# Side-chain swaps in a nanobody against a 2Fe-2S ferredoxin-type protein

The target was a 2Fe-2S ferredoxin-type domain-containing protein from Hymenobacteraceae.

Target sequence: MPNLVVQNLANRVVKVAQGQTLLKALQADYIDWMHACGAKGRCTTCRLVVVEGLQHFGPLTESEEKCRAKGRLNDNERLACQCTLTGGDAIGLVPEQTKLPHLTYTD

Starting nanobody, numbered sequentially rather than by an antibody scheme: QLQLVESGGGLVQAGGSMRLSCAASGSIINYLMGWHRQAPGKQRELVAAIFRRGTDYDDSVKGRFTISRDNTKNTVYLQMNSLKVEDTAVYYCARNEYSGYRRDTYWGQGTQVTVSS

Backbone model:
């Protein structure tokens, strides 16, 4: 079972089941994560900046492809509500713009 | 009890402009505020969101709509320019709270926007 490490949340380790989106895995571990559109892939507020292990993610979804084509999702970013881990562990961080005010971030 | 009251809707010609307001009975500064819309026979969908350090827009309105807020008046605005017939919907204000592993959303009653050709 792959692990996601959220670097700027005190290196919190989150287990990601096969086929589980990162947002579902974060929610299962009681980690608040912004998702303004309700996890529909129509916004980028759930985006994760991938520090390491980008090659371990599943394929881009149609929603992610659209966001990237419009310059709203960078090459090193994935939408947590859309993406999965299929090939191993990853390290990511919460973008500055989507940090929640009641959480403490370690960067 | 939090109350959200939308205003500013009505009838407008295509190509026109309209500004919606959402007055909150409590603070908005530390919350994700949003405008959603629901066209007849469709699901309610996010139009624009404003949070402490940013905004986000649905692709269909980007460049035409602007979300803003006045924290001292606890009011969120949606400036809608270059309106199209497909923008016709009931527009709802929302305040989102993230607590634990879920999102709690509080809704206003909605305001009708009708864009005529």
């Amino acid at each position: 079972m792959p692990n996601l490490v959220v670097q700027n949340l005190a290196n919190r380790v989150v287990k990601v089941a096969q086929g589980q989106t990162l947002l579902k895995a974060l929610q299962a571990d009681y980690i608040d994560w912004m998702h303004a559109c309700g996890a529909k892939g129509r916004c980028t507020t759930c985006r994760l900046v991938v520090v390491e292990g980008l090659q371990h993610f599943g394929p881009l979804t149609e929603s992610e492809e659209k966001c990237r084509a419009k310059g709203r999702l960078n090459d090193n970013e994935r939408l947590a509500c859309q993406c999965t881990l299929t090939g191993g562990d990853a390290i990511g961080l919460v973008p500055e713009q989507t940090k929640l005010p009641h959480l403490t971030y370690t960067d | 009890q939090l109350q959200l009251v939308e205003s500013g809707g009505g009838l407008v010609q295509a190509g026109g402009s309209m500004r919606l307001s959402c007055a909150a009975s409590g603070s908005i500064i530390n919350y994700l505020m949003g405008w959603h819309r629901q066209a007849p026979g469709k699901q309610r969908e996010l139009v624009a969101a404003i949070f402490r350090r940013g905004t986000d827009y649905d692709d269909s309105v980007k460049g035409r709509f602007t979300i803003s807020r006045d924290n001292t008046k606890n009011t969120v605005y949606l400036q809608m320019n270059s309106l199209k017939v497909e923008d016709t919907a009931v527009y709802y204000c929302a305040r989102n709270e993230y607590s634990g592993y879920r999102r709690d959303t509080y809704w206003g009653q909605g305001t009708q926007v009708t864009v005529s050709s």

Binding was never measured, and every structure and outcome here came from a structure prediction model.

## 1. Mutant D58R

The first swap reversed the charge of the binder's Asp58, in CDR2, which formed a salt bridge with target Arg42. By the model, the mutant was less likely to bind than the starting design, which remained the incumbent. No reliable pose emerged, plausibly because an attractive pair had become two repelling arginines.

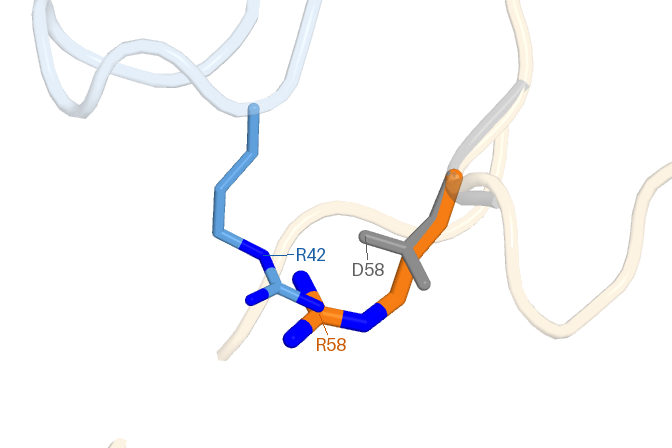
D58R laid onto the earlier design's pose, with the old side chain gray, the new one orange and target Arg42 blue. In every panel, a dashed line is a polar contact in that particular model; the text goes by what most predictions agree on, which may be fewer bonds.

## 2. Mutant Y98Q

Glutamine replaced Tyr98 in CDR3, which lay against target Asp32, Met34, His35 and Leu100 and hydrogen-bonded to the His35 backbone. This mutant was expected to be a weaker binder, and it could not be placed with confidence. Glutamine can hydrogen-bond, but probably could not replace the ring's broad packing surface.

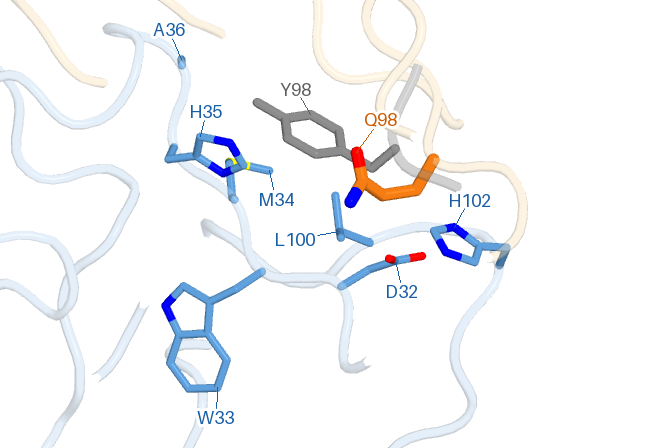
Y98Q among target residues including Asp32, Met34, His35 and Leu100.

## 3. Mutant D56I

Asp56 in CDR2, here changed to isoleucine, touched target Cys43 and Thr45, hydrogen-bonded to the Thr44 backbone and paired with Arg72. The result was inferior by the score, and its pose was uncertain. A hydrocarbon side chain can make neither polar interaction, which likely explained the loss.

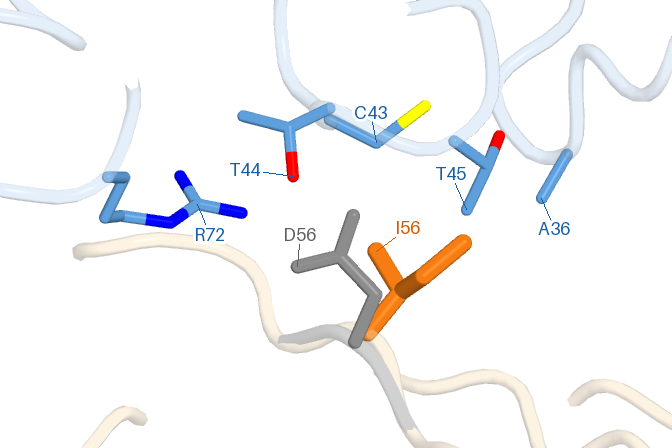
D56I laid onto the earlier pose, near target Cys43, Thr44, Thr45 and Arg72.

## 4. Mutant F51V

This swap put valine in place of CDR2's Phe51, whose ring rested on target Met34, Thr45 and Gln97. The model made binding less likely and settled on no convincing arrangement. Valine is hydrophobic too, but was presumably too short to span that patch.

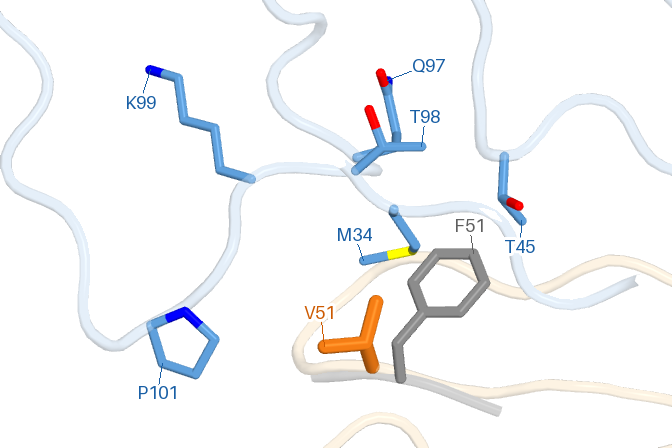
F51V with target Met34, Thr45, Gln97 and Pro101.

## 5. Mutant G100N

Gly100 in CDR3, whose backbone hydrogen-bonded to target Asp32, became asparagine. The mutant was superior by the score and became the incumbent.

Asn100 kept the same bond, while its neighbours shifted. Binder Tyr98 gained a hydrogen bond to the target's Ala36 backbone, Ser99 met target His102, and Tyr101 met target Ile31. In exchange, Tyr98 left target Asp32, Tyr101 left target Gln27, and binder Arg103 lost its bond to the target's His35 backbone. Replacing a flexible glycine may have favored a better-fitting loop shape.

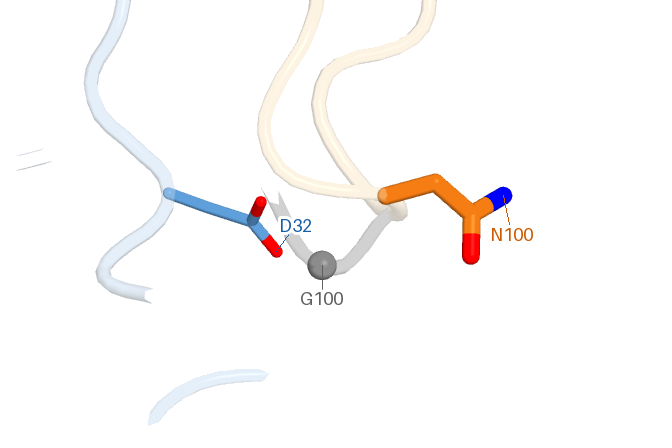
G100N beside target Asp32.

## 6. Mutant Y98K

Lysine was tried at binder Tyr98, which now contacted target Met34, His35 and Leu100, bonded to the Ala36 backbone, and reached His102 through its own backbone. A far weaker binder was expected, with no dependable pose. A flexible, charged chain seemed a poor substitute for a ring lying against methionine and leucine.

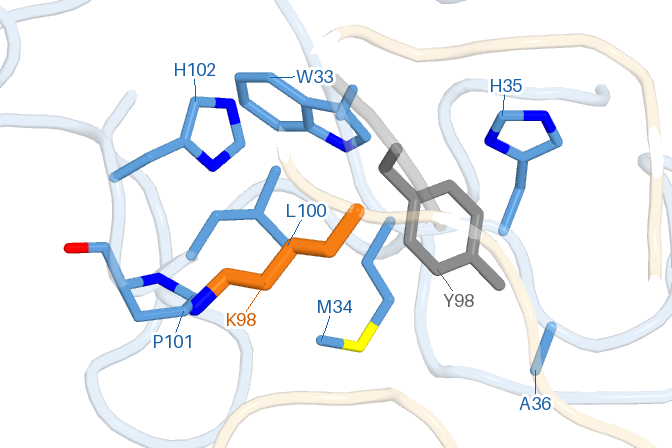
Y98K laid onto the earlier pose, with target Met34, His35, Ala36, Leu100 and His102.

## 7. Mutant S99E

Ser99 in CDR3, which leaned on target His102, was exchanged for glutamate. By the model, this mutant was less likely to bind. Glu99 still touched His102, but framework Arg44 lost its backbone hydrogen bond to target Lys40. The local contacts offered no clear explanation.

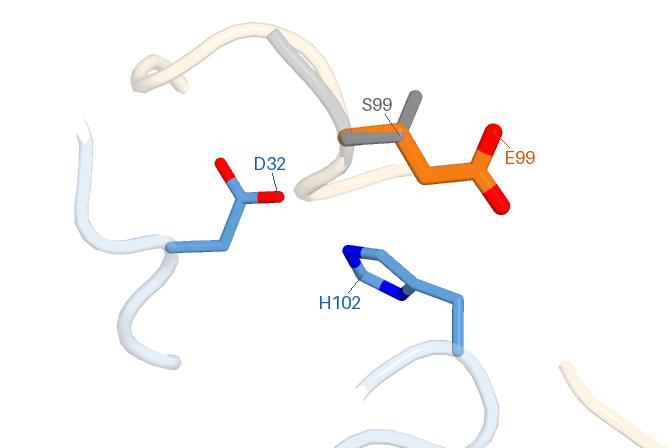
S99E with target Asp32 and His102.

## 8. Mutant D56K

Lysine replaced binder Asp56, which sat against target Cys43 and Thr45, hydrogen-bonded to Thr44 and formed a salt bridge with Arg72. The mutant was far inferior by the score and could not be reliably positioned. Like isoleucine, lysine removed the carboxylate, and it probably added repulsion from Arg72.

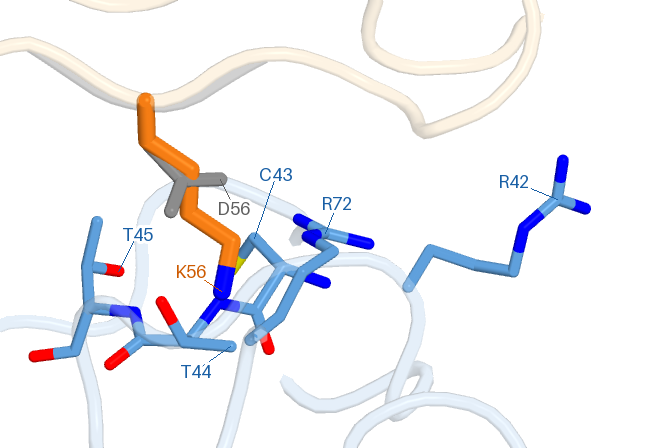
D56K laid onto the earlier pose, near target Cys43, Thr44, Thr45 and Arg72.

## 9. Mutant N96E

Asn96 in CDR3, which had no persistent contact with the target, became glutamate. The mutant was expected to be a much stronger binder and took over as incumbent, carrying G100N with it.

Glu96 only grazed target Ala36, while binder Arg103 gained packing against target Gly38. The carboxylate might have helped orient Arg103 within the loop, but these modest contact changes did not explain so large a gain.

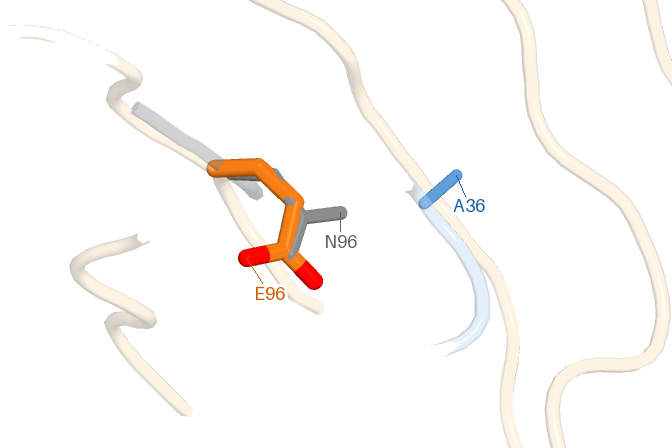
N96E near target Ala36.

## 10. Mutant Y101I

Isoleucine took the place of CDR3's Tyr101, which covered target Tyr30, Ile31 and Asp32 and bonded to Asp32 through its own backbone. By the score, this was inferior to the incumbent.

Ile101 kept the backbone bond and touched target Gln27 and Tyr30. Binder Tyr98 gained contact with target Trp33 and hydrogen bonds to His35 and His102, while binder Arg103 lost target Gly38. The gains apparently did not make up for the lost packing.

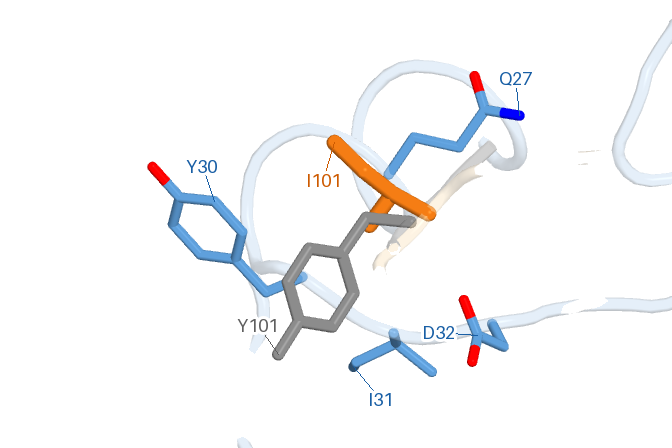
Y101I with target Gln27, Tyr30, Ile31 and Asp32.

## 11. Mutant R103E

This swap reversed the charge of Arg103 in CDR3, which hydrogen-bonded to the backbone of target His35 and Ala36 and lay against His35 and Gly38. Binding was far less likely by the model, which found no trustworthy pose. Arginine can donate hydrogen bonds to backbone carbonyls, whereas glutamate would probably repel them.

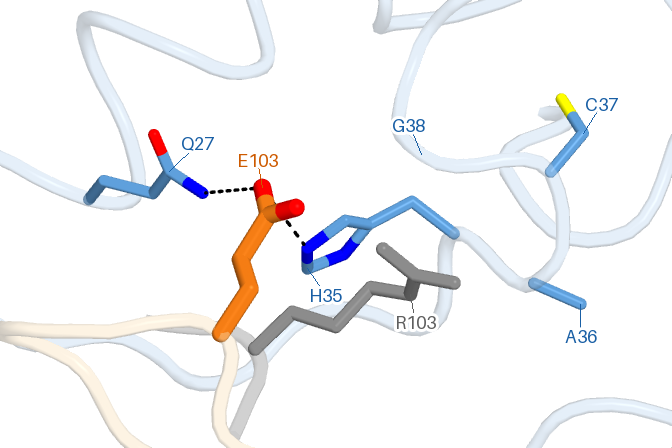
R103E alongside target His35, Ala36, Cys37 and Gly38.

## 12. Mutant R102P

Proline replaced Arg102 in CDR3, which only brushed target Gln27 and Asp32. The mutant was expected to bind much more weakly.

Pro102 made no lasting target contact. Binder Tyr98 gained packing on target His102 but lost its bond to the Ala36 backbone, and binder Tyr57 and Tyr101 lost their backbone bonds to target Arg72 and Asp32, respectively. Proline's constrained backbone may have distorted the loop and shifted how the nanobody sat.

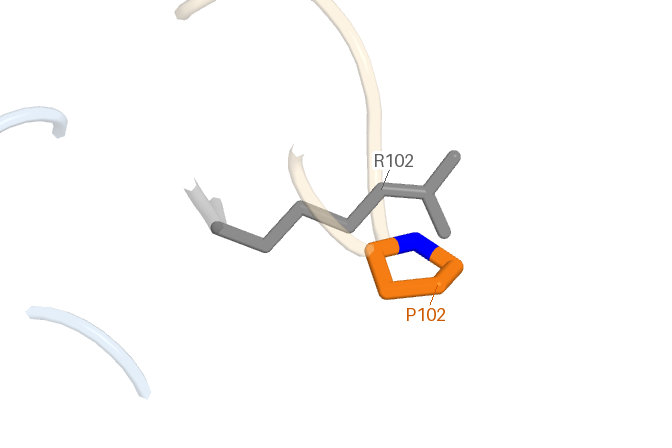
R102P with the old binder laid onto the new pose and no target residue close enough to draw.

## 13. Mutant Y98M

Binder Tyr98, still against target Met34, His35 and Leu100 and bonded to the Ala36 backbone, was changed to methionine. The mutant was far inferior by the score, and its placement was unresolved. With polar, charged and hydrophobic replacements all losing, the site appeared to favor tyrosine's flat ring, perhaps together with its hydroxyl.

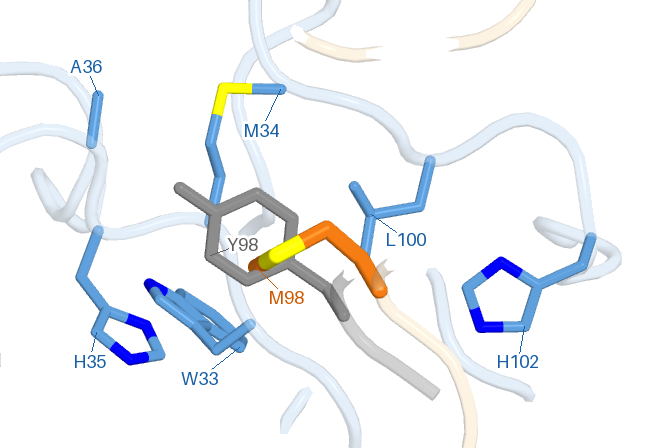
Y98M among target Met34, His35, Ala36 and Leu100.

## 14. Mutant D58W

Tryptophan was substituted for binder Asp58, the salt-bridge partner of target Arg42. A weaker binder was expected. Trp58 did settle against Arg42, but that contact seemed worth less than the charge pair, which D58R had also removed.

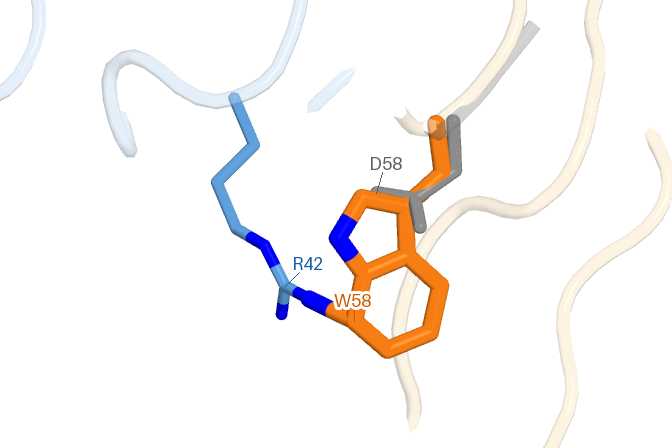
D58W beside target Arg42.

## 15. Mutant R102Y

Binder Arg102, with its glancing contacts to target Gln27 and Asp32, became tyrosine. The model rated this mutant less likely to bind. Tyr102 just skimmed Asp32, and binder Arg103 lost its packing on target Gly38. Together with the proline result, this suggested that Arg102 mattered indirectly, perhaps by supporting the loop's shape.

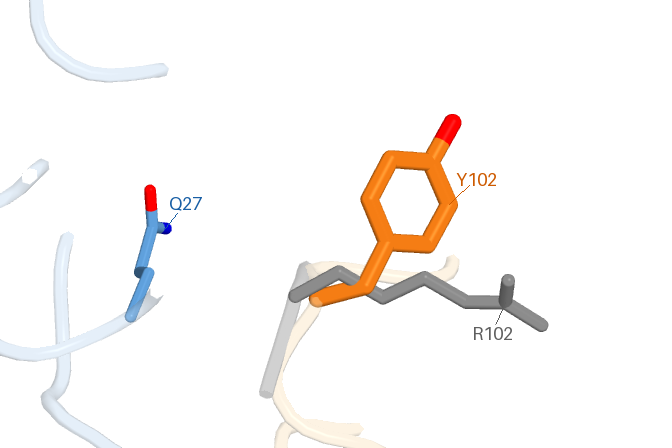
R102Y near target Gln27.

## 16. Mutant R103N

Asparagine replaced binder Arg103, which held the backbone of target His35 and Ala36 and pressed against His35 and Gly38. By the score the mutant was far inferior, and no pose could be assigned with confidence. Asparagine can donate hydrogen bonds but, like glutamate, lacks arginine's reach and positive charge, either of which may have mattered.

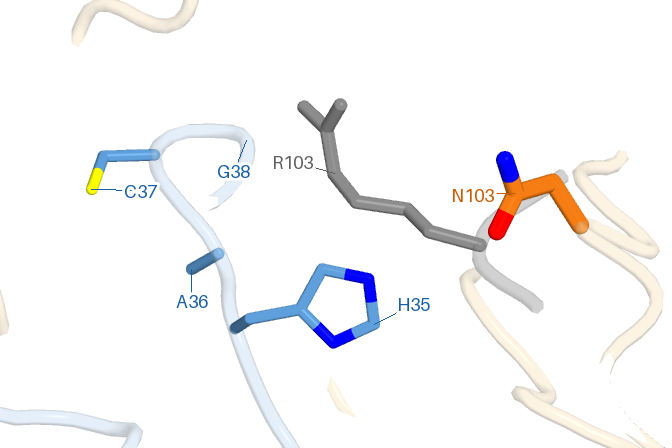
R103N with target His35, Ala36, Cys37 and Gly38.

## 17. Mutant G54F

Gly54 in CDR2, which made no consistent target contact, was changed to phenylalanine. The mutant was more likely to bind, by the model, and became the incumbent.

Phe54 lay against target Gln97 and Thr98, and framework Leu46 gained target Cys43. Binder Phe51 lost target Thr45, and binder Arg53 lost both its packing and its salt bridge with target Glu96. The newly covered surface presumably outweighed those losses.

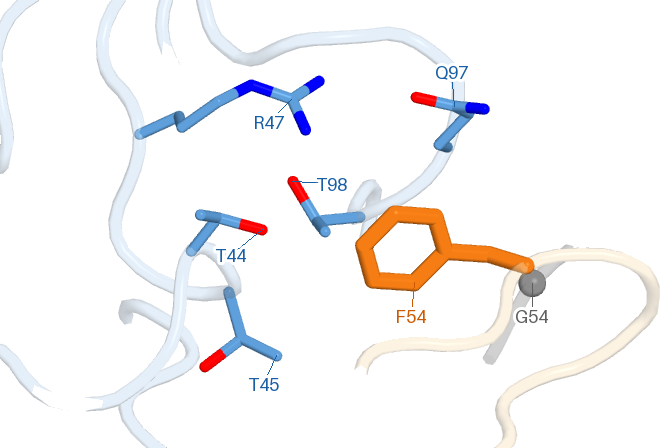
G54F with target Thr44, Thr45, Arg47, Gln97 and Thr98.

## What this target wants from a binder

The best design combined G100N, N96E and G54F. It was expected to be a far stronger binder than the start, and its interface was predicted with confidence.

Final sequence: QLQLVESGGGLVQAGGSMRLSCAASGSIINYLMGWHRQAPGKQRELVAAIFRRFTDYDDSVKGRFTISRDNTKNTVYLQMNSLKVEDTAVYYCAREEYSNYRRDTYWGQGTQVTVSS

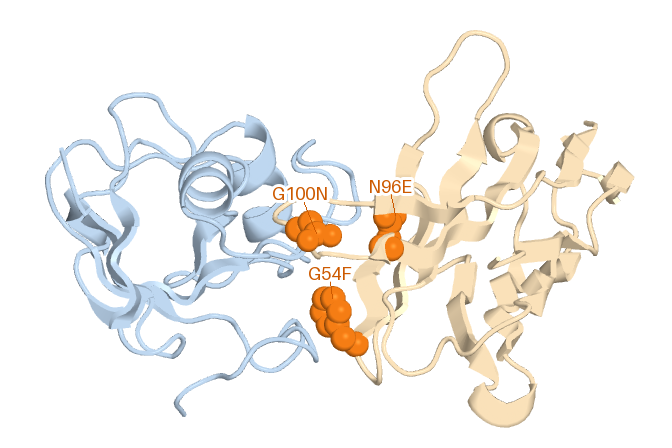
The whole final complex, with the target pale blue, the binder pale orange and the side chains that differ from the start as orange spheres.

In CDR3, the predictions favored tyrosine at 98 against target Met34, His35 and Leu100, and another at 101 across target Tyr30, Ile31 and Asp32. They also favored a long hydrogen-bond donor, Arg103, on the backbone of target His35 and Ala36. Binder Glu96, Asn100 and Arg102 were preferred despite little side-chain contact, possibly because they shaped the loop.

In CDR2, they favored aspartates at 56 and 58, facing target Arg72 and Arg42, respectively. Phenylalanines suited 51, against target Met34 and Pro101, and 54, against target Gln97 and Thr98. Framework contacts, including Glu45 with target Arg42 and Leu46 with target Ala36 and Cys37, persisted but were never probed by a swap.

The predictions argued against replacing the binder's interface rings with non-aromatic chains, giving up the acids opposite the target's arginines, or shortening Arg103 or reversing its charge. They also disfavored glutamate at binder position 99, and tyrosine or especially proline at 102.